# Antibody substitutions at the RNA-binding domain of Ehrlichia chaffeensis Rho

An aspartate in a short loop between two strands marked the site, where it met both chains of an antibody Fv. The target was the RNA-binding domain of transcription termination factor Rho 1 from Ehrlichia chaffeensis. All structures and binding outcomes described here came from computation, not experiment.

Target sequence: AAIGGGVVEILSDGFGFLRSPEANYAASGDDVYISAGQIKKFNLRTGDIVSGEIRAPSEKERYFTLVKAHSINFTD

Starting Fv: VH: QVQLVQSGAEVKKPGASVKVSCKASGYSFTDLIIHWVRQAPGQGLEWMGYIDMEFSDAKYNEKFKGKATMTSDTSASTAYMELSSLRSDDTAVYYCARLSVLSPEDFYWGQGTTVTVSS VL: DIVMTQSPSTLSASVGDRVTITCKASQSIRKYLAWYQQKPGKAPKLLISDASRLGSGVPSRFSGSGSGTEFTLTISSLQPDDFATYFCQQKRRAPSTFGQGTKLEIK

This is the structural model for those sequences.
Amino acid sequence: AAIGGGVVEILSDGFGFLRSPEANYAASGDDVYISAGQIKKFNLRTGDIVSGEIRAPSEKERYFTLVKAHSINFTD
Amino acid sequence: QVQLVQSGAEVKKPGASVKVSCKASGYSFTDLIIHWVRQAPGQGLEWMGYIDMEFSDAKYNEKFKGKATMTSDTSASTAYMELSSLRSDDTAVYYCARLSVLSPEDFYWGQGTTVTVSS
Amino acid sequence: DIVMTQSPSTLSASVGDRVTITCKASQSIRKYLAWYQQKPGKAPKLLISDASRLGSGVPSRFSGSGSGTEFTLTISSLQPDDFATYFCQQKRRAPSTFGQGTKLEIK
Repeated sequence: AAIGGGVVEILSDGFGFLRSPEANYAASGDDVYISAGQIKKFNLRTGDIVSGEIRAPSEKERYFTLVKAHSINFTD
Repeated sequence: QVQLVQSGAEVKKPGASVKVSCKASGYSFTDLIIHWVRQAPGQGLEWMGYIDMEFSDAKYNEKFKGKATMTSDTSASTAYMELSSLRSDDTAVYYCARLSVLSPEDFYWGQGTTVTVSS
Repeated sequence: DIVMTQSPSTLSASVGDRVTITCKASQSIRKYLAWYQQKPGKAPKLLISDASRLGSGVPSRFSGSGSGTEFTLTISSLQPDDFATYFCQQKRRAPSTFGQGTKLEIK
């Protein structure tokens, strides 16, 4: 499984993205999607720093998706 | 295929309240967030907020706090929006919608519910 | 709140024309913009998400471009079915906001 990370930005629809630093997290140019459910489960807020397991988009999806958080703000 | 079916049109007098329902069917997604959008006659669209049906909590556009109350019945896959203390400028079509940037296939709108407030 | 300004408000064109509708945001919304088509008495229909991604089942004559603060919806060859009102919506920051609409009238 691939590893990704970045800074959380929660959007108006309740889900969010990890804003990845360039080059370090090999995402194909788009930010990593975080579902509304994961945001609530982990009490994520805009500005939080997250790293974890990501998966590639399925055939109808357009973003890599966070599957499992390994650290939030450098703690687990 | 996902469908959103809304309750029928309502005619109300000023001061009354109204509760609009939005039933989701064709359910195939883990995150069920229902947005509410209004459109006054001859006007553009205004986002009112959303309800997260999994956690039964809502986020409101500040403009509509105190006017709108969003609730849900997750077992019935139904979201509700109640408008209180109706005024003539609450006359509008109210839409529920499931909007997703993850996949274009997940952008669905209900058929709309016309609420008319006649003074 | 992020203000979305559409231009023009009304556009008259003939079948076969290339038409362009512009949406400007009062602050950057990156790519988080959708375009909708709405016909009288009907709910809006998604045309474009993420500024440029064509919605499912939407004819390829529709396209979107832009990022940041300026965005464009283009219909490459106007068809009779394209008579409608078009709206943009920013989805970056709550409250989500819509442009005021562009009514496309076919001559």

Antibody residues carry the prefix VH or VL and are numbered sequentially along each chain. Unprefixed residues, including that aspartate, Asp13, belong to the target. Each mutant was made from and compared with the incumbent, the best design up to that point.

## The Asp13 loop and neighboring strands

The first mutant combined VH Y50Q, VH L99R and VL R30E. VH Tyr50 had rested on Asp13 and Gly14, VH Leu99 had grazed Asp13, and VL Arg30 had paired with Glu9. Predicted binding was probably weaker, and the starting design was kept. VH Arg99 formed a salt bridge with Asp13, but losing the aromatic packing and placing VL Glu30 near the like-charged Glu9 may have outweighed it.

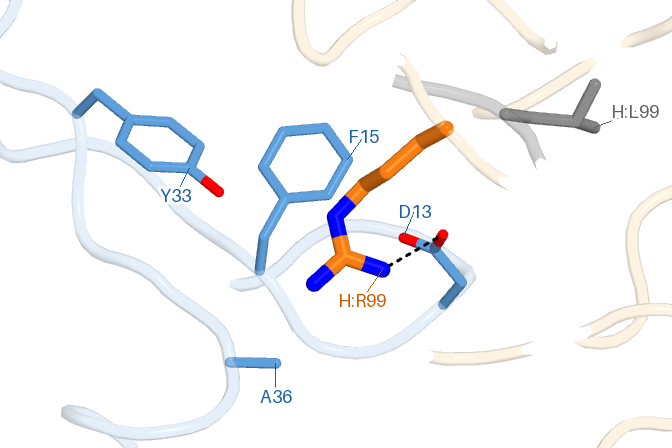
VH L99R beside Asp13 and Phe15, with the old side chain gray, the new one orange and target residues blue. Throughout, dashed lines are the polar contacts of just the one model drawn; the text counts only contacts that most of the models share.

VH F29Q changed a residue without steady target contact, while VL Y32S removed a ring lying on Leu11 and Arg19. The mutant was predicted to bind about as tightly and was not retained. VL Ser32 only brushed Leu11, but new hydrogen bonds elsewhere, including those from VH Asp31 to the Ala36 and Gly37 backbone, may have compensated.

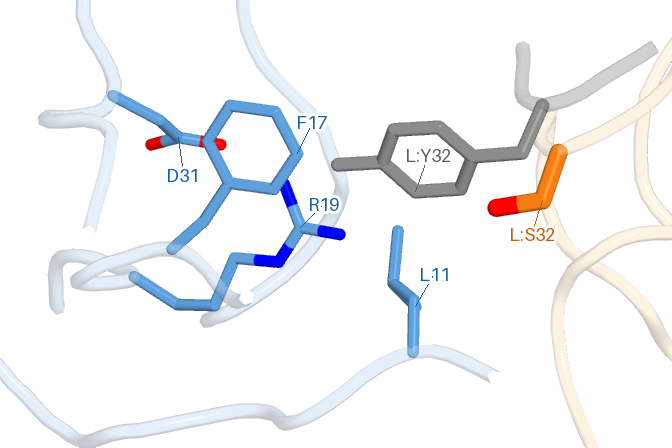
VL Y32S beside Leu11, Phe17 and Arg19.

## The helix and the Arg62 loop

VH D52F removed a salt bridge to Lys40, and VL R53S removed a positive charge lying against Arg62. This mutant was predicted to bind more tightly and became the incumbent. VH Phe52 covered Ala36, Gly37 and Lys40 on the helix, while VL Ser53 still touched Arg62. Small helix residues leave room for a flat ring, and serine avoids charge repulsion, so either substitution could have helped.

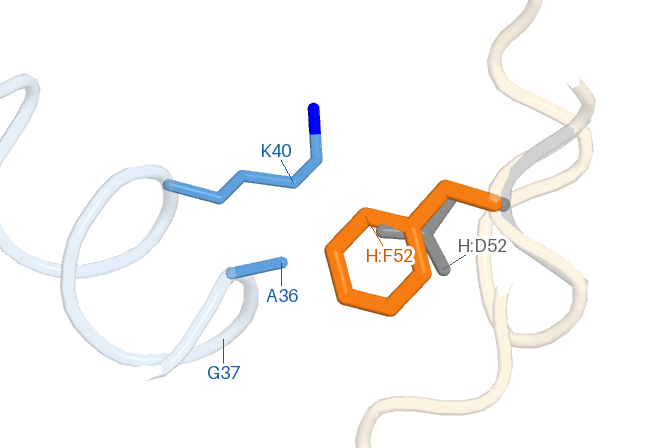
VH D52F beside Ala36, Gly37 and Lys40.

The reversion VH F52D took that ring off the helix, and VH V101P altered a contact with Phe15. Predicted binding was essentially unchanged, so the incumbent stayed. VH Asp52 regained the Lys40 salt bridge and VH Pro101 still met Phe15, suggesting that charge pairing could stand in for the ring in this setting.

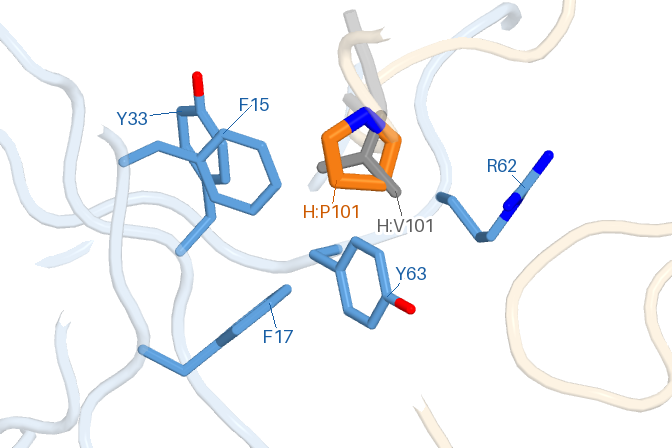
VH V101P beside Phe15, Phe17 and Tyr33.

## CDR-L1 and CDR-H3

VH P104E, VL R30I and VL K31Y were tested together. VH Pro104 had touched Arg62, and both basic VL residues had formed salt bridges with the target's Asp31. The prediction leaned toward weaker binding. VL Ile30 and VL Tyr31 settled on Ala27, and VH Glu104 scarcely reached Lys60 or Arg62, so the lost salt bridges apparently went uncompensated.

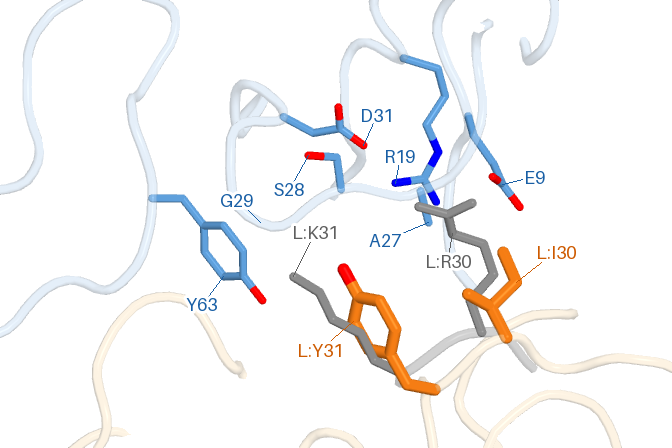
VL R30I and VL K31Y near Arg19, Ala27 and Asp31.

VH E105S and VL R30S removed side chains paired with Lys60 and the target's Asp31, respectively. The resulting Fv was predicted to bind more weakly. Both serines made only glancing contacts, consistent with a cost for replacing long, charged residues with short, neutral ones.

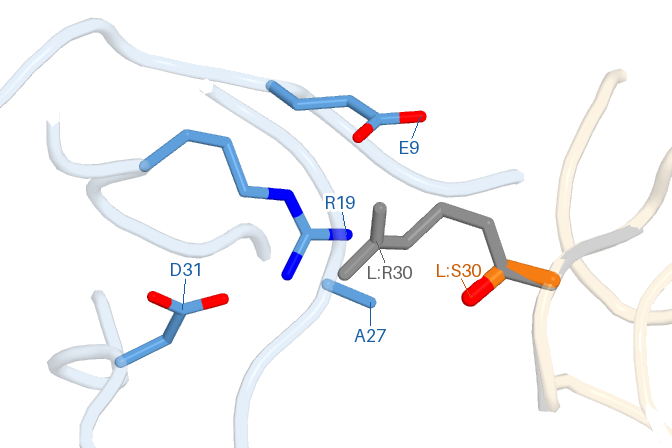
VL R30S near Arg19, Ala27 and Asp31.

VH V101P was then paired with VL R30S, changing the valine on Phe15 and the arginine against Arg19 and Asp31. Modelled binding was probably weaker. VH Pro101 added contact with Tyr33 and a backbone hydrogen bond to Arg62, whereas VL Ser30 hardly reached Ala27. The serine, shared with the preceding mutant, was the likelier liability.

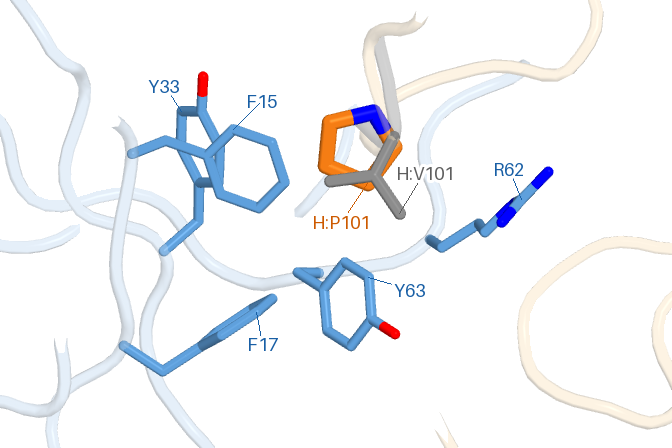
VH V101P beside Phe15, Tyr33 and Arg62.

VH Y50R, VH E105Y and VL Y32T replaced the ring over Asp13 and Gly14, the partner of Lys60, and the ring across Leu11, Phe17 and Arg19. This combination was predicted to bind far more weakly. No reliable pose emerged, so contacts could not explain the loss.

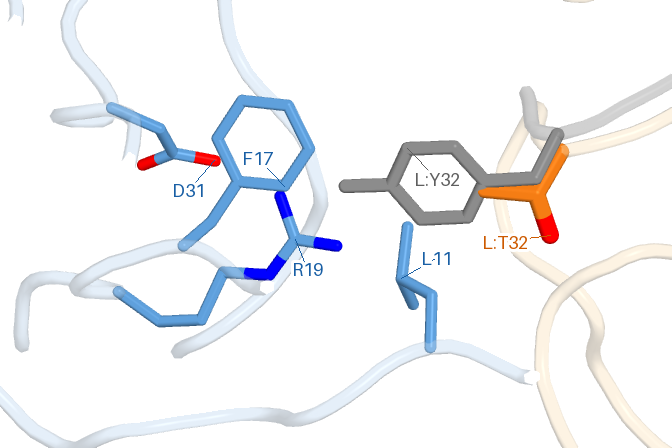
The VL Y32T site with Leu11, Phe17 and Arg19.

## CDR-L3 and the Ser12 backbone

Another mutant carried VH V101E, VH S103D and VL K91H. The original residues had, respectively, touched Phe15, hydrogen-bonded to the Lys60 backbone and formed a salt bridge with Asp13. Weaker binding was predicted. VL His91 offered Asp13 a hydrogen bond in place of the salt bridge, and VH Glu101 brought negative charge close to it. Both changes plausibly made the aspartate's surroundings less favorable.

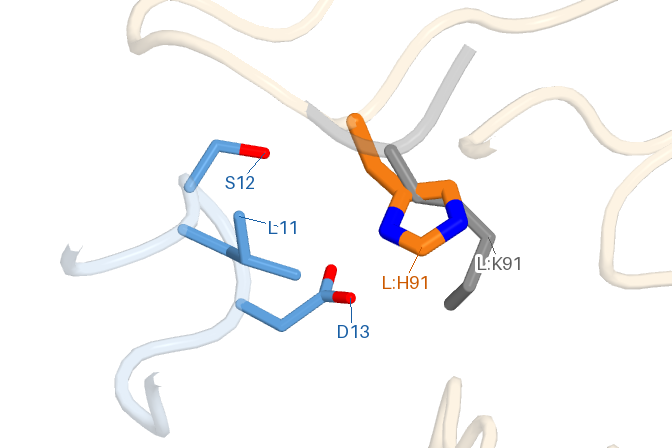
VL K91H beside Leu11, Ser12 and Asp13.

VH S103Q came with VL R93T and VL A94T. VH Ser103 had bonded to the Lys60 backbone, VL Arg93 had skimmed Glu9 and Ser12, and VL Ala94 had sat against Ser12. The mutant was predicted, with some doubt, to bind more weakly. All the new side chains made marginal contacts, and CDR-H3 shifted its packing around Phe15, Tyr33 and Arg62, leaving no clear single cause.

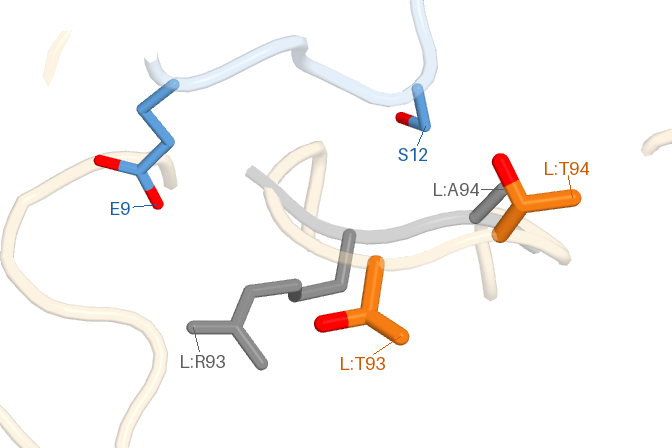
VL R93T and VL A94T near Glu9 and Ser12.

VH D31I, VH V101W and VL R92M replaced residues that had hydrogen-bonded to Ser35 and Gly37, touched Phe15, and paired with Glu9, respectively. Predicted binding was much weaker. VH Trp101 reached Asp13 as well as Phe15, but VH Ile31 lost steady contact, and VL Met92 kept only the backbone bond to Ser12. Added bulk apparently could not replace the polar interactions.

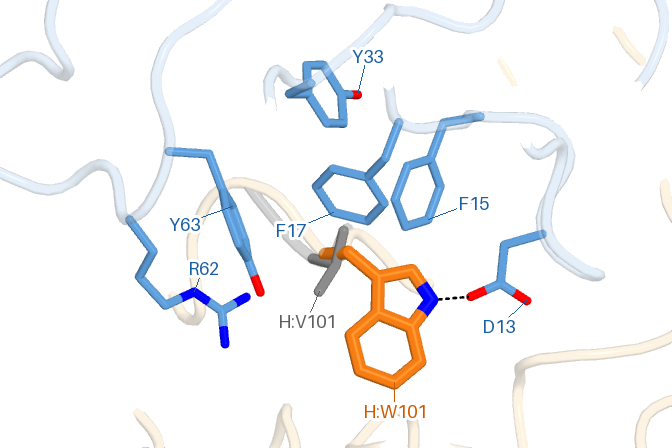
VH V101W beside Asp13, Phe15 and Arg62.

## The VH loops and the Ala27 edge

VH D31H and VH P104Q changed the aspartate bonded to Ser35 and Gly37 and the proline against Arg62. The pair was predicted to bind far more weakly, even though VH Gln104 formed hydrogen bonds to Thr65 and the Arg62 backbone. VH His31 merely leaned on Gly37. Aspartate suits the exposed backbone amides at the start of a helix, so its loss may have mattered, as may the loss of proline's rigidity.

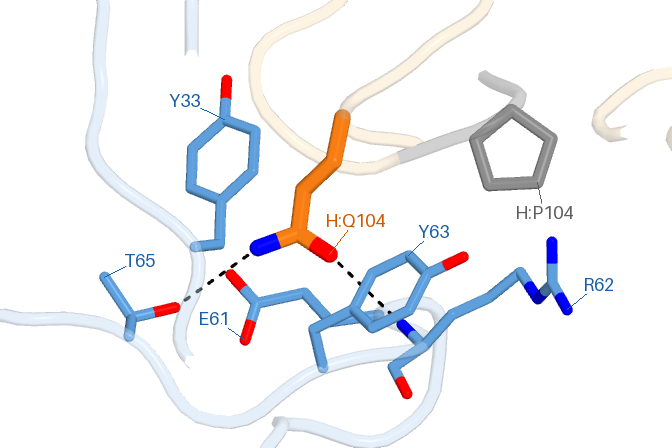
VH P104Q near Tyr33, Glu61, Arg62 and Thr65, with the old binder laid onto the new pose.

VH F52D was next combined with VH L99F, altering the ring on the helix and a leucine just touching Asp13. No clear change in binding was predicted, and the incumbent remained. VH Asp52 paired with Lys40 and VH Phe99 lay against Asp13, possibly balancing the lost helix packing.

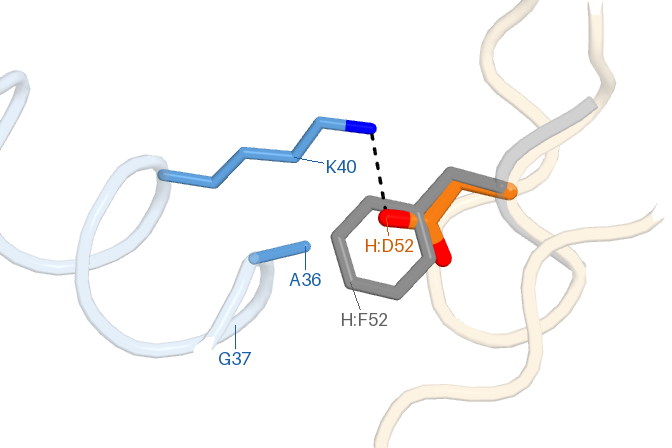
VH F52D beside Ala36, Gly37 and Lys40.

VH H35Q and VL R30D replaced a histidine against Asp13 and the arginine paired with the target's Asp31. Computed binding was probably weaker. VH Gln35 hydrogen-bonded to Asp13, but VL Asp30 gave up the salt bridge and approached Glu9, suggesting the same repulsion as with glutamate there.

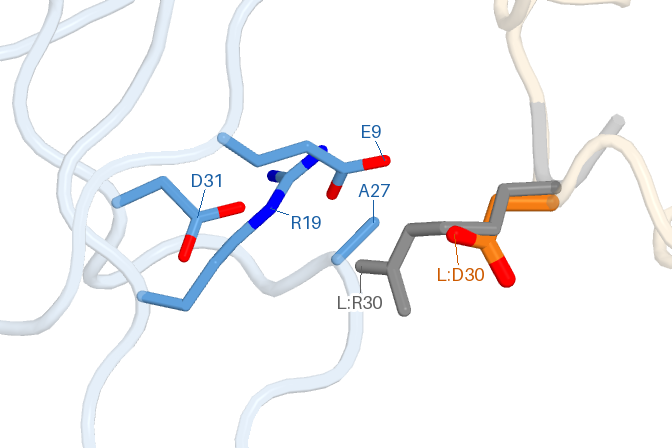
VL R30D near Glu9, Arg19, Ala27 and Asp31.

VH L102P, VH S103D and VL R30Y followed. VH Leu102 had contacted Tyr33, Glu61 and Tyr63, VH Ser103 had bonded to Lys60, and VL Arg30 had paired with Asp31 while lying against the like-charged Arg19. The mutant was predicted to bind more tightly, and all three substitutions were carried forward. VL Tyr30 lay along Ala27 and Ser28 and hydrogen-bonded to the Gly29 backbone, while the new VH residues made little contact. The tyrosine, engaging the loop without repelling Arg19, was a plausible contributor but was not tested alone.

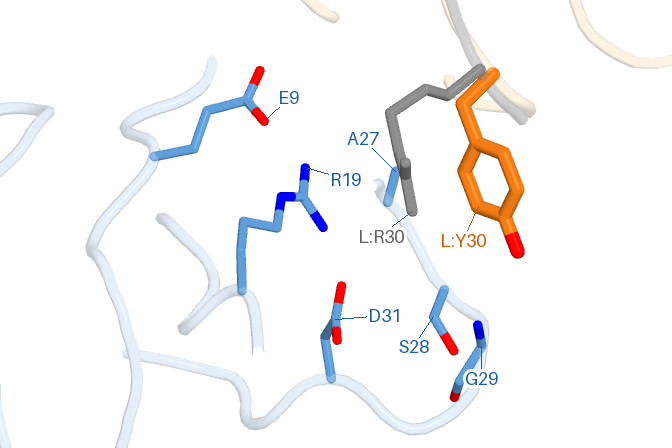
VL R30Y near Arg19, Ala27, Ser28 and Gly29.

In this incumbent, VH Leu99 touched Asp13 and Phe15, VL Tyr30 held the Ala27 loop, and VL Arg93 grazed Ser12. With VH L99F, VL Y30D and VL R93I, the Fv was predicted to bind more weakly. VH Phe99 and VL Ile93 kept their predecessors' contacts. VL Asp30 lost Ser28 and Gly29 and sat near Glu9, making it the likeliest cause.

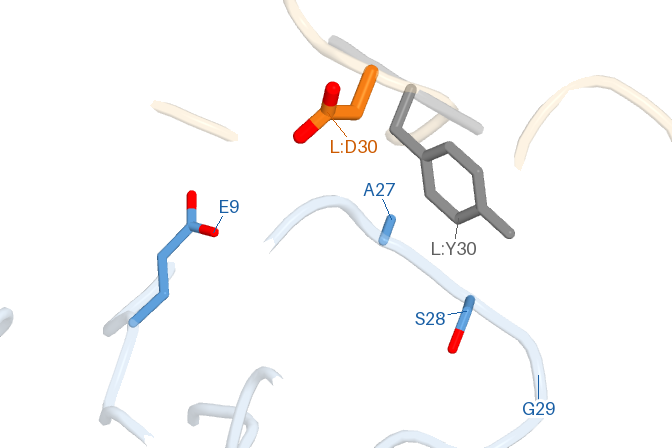
VL Y30D near Glu9, Ala27, Ser28 and Gly29.

## CDR-H3 and CDR-H2

VH D31V, VH D103E and VH E105F changed acidic residues that now only brushed the target, the first at Gly37 and the others at Arg62. The prediction was for weaker binding. Each new residue made closer contact, with VH Glu103 reaching Tyr33 and Glu61. However, VH Tyr50 lost its packing on Asp13 and VH Phe52 on Gly37, so the local gains may have disturbed the wider fit.

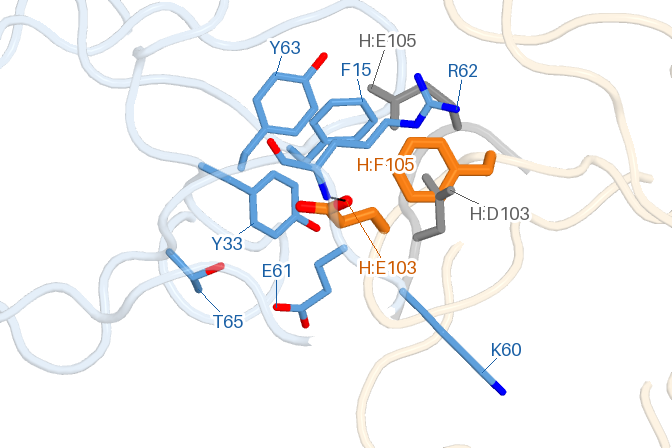
VH D103E and VH E105F near Tyr33, Glu61 and Arg62.

VH F52D, VH F107N and VL S53Y replaced the ring on the helix, a residue without steady target contact, and a serine hydrogen-bonded to Arg62. This mutant was predicted to bind more weakly. VL Tyr53 touched Arg62 without the hydrogen bond, and VH Asp52 formed no salt bridge with Lys40, which may explain the difference from the earlier reversions.

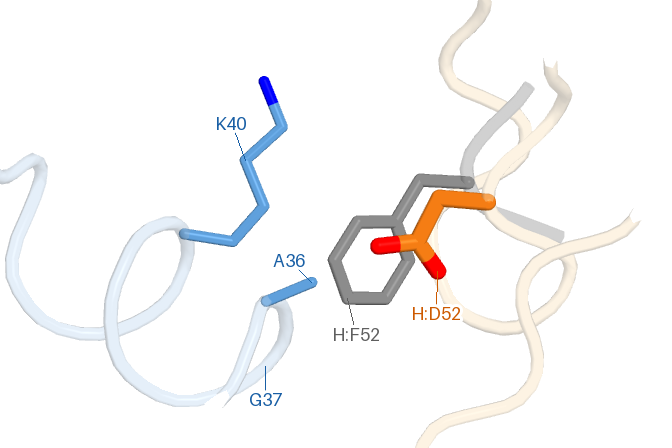
VH F52D with the helix residues Ala36, Gly37 and Lys40.

VH A58V, VH L99F and VL A94S altered an alanine with no lasting target contact, the leucine on Asp13 and Phe15, and an alanine grazing Ser12. Tighter binding was predicted, and the mutant became the incumbent. VH Phe99 rested on Asp13, VL Ser94 met Ser12 more closely, and VH Val58 gained no contact. These modest changes did not fully explain the gain, particularly as VL Asp50 lost its salt bridge to Arg62.

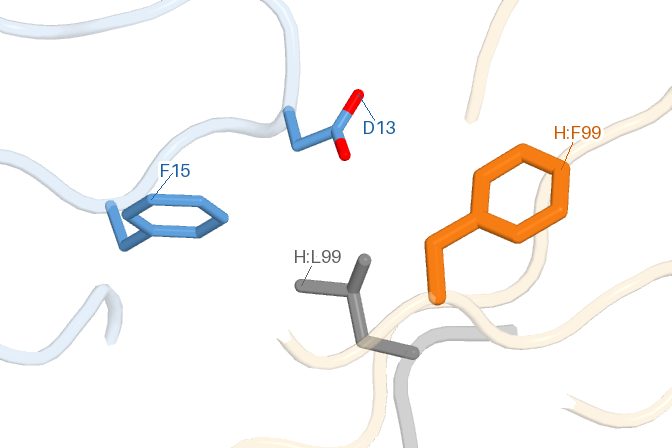
VH L99F beside Asp13 and Phe15.

## The whole interface

That mutant was the best design overall, carrying VH D52F, A58V, L99F, L102P and S103D with VL R30Y, R53S and A94S. It was predicted to bind far more tightly than the starting Fv, and its interface was modelled with moderate confidence.

Final Fv: VH: QVQLVQSGAEVKKPGASVKVSCKASGYSFTDLIIHWVRQAPGQGLEWMGYIFMEFSDVKYNEKFKGKATMTSDTSASTAYMELSSLRSDDTAVYYCARFSVPDPEDFYWGQGTTVTVSS VL: DIVMTQSPSTLSASVGDRVTITCKASQSIYKYLAWYQQKPGKAPKLLISDASSLGSGVPSRFSGSGSGTEFTLTISSLQPDDFATYFCQQKRRSPSTFGQGTKLEIK

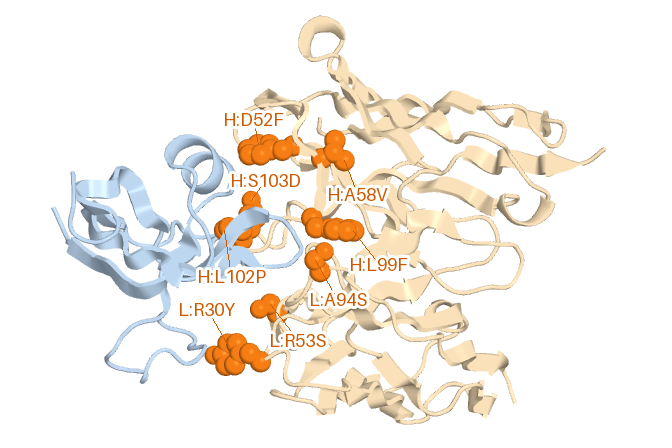
The final complex, with the target pale blue, the binder pale orange and side chains that differ from the start as orange spheres.

Because substitutions always came in groups, preferences at single positions remained inferences. At the center, the predictions favored a positive partner for Asp13, VL Lys91, with rings around it from VH His35, VH Tyr50 and VH Phe99. Nearby, VL Arg92 paired with Glu9, the CDR-L3 backbone held Ser12, and the compact, nonpolar VH Val101 covered Phe15.

On the helix, they favored an aromatic ring at VH 52, although aspartate seemed tolerated when it reached Lys40. Aspartates at VH 31 and VH 57 served the Gly37 backbone and Lys40, respectively. On the VL side, the preferred residues were tyrosine at VL 30 along the Ala27 loop and a small, neutral hydrogen-bonding residue at VL 53 beside Arg62. VL Tyr32 covered Leu11, Phe17 and Arg19, though one mutant lost it without a net predicted cost.

The predictions argued against acidic residues at VL 30 or VH 101, near Glu9 and Asp13, and against every combination that replaced VH Asp31, VH Tyr50 or VH Glu105. Extra CDR-H3 contacts generally brought no predicted benefit when hydrogen bonds, salt bridges or packing were given up elsewhere.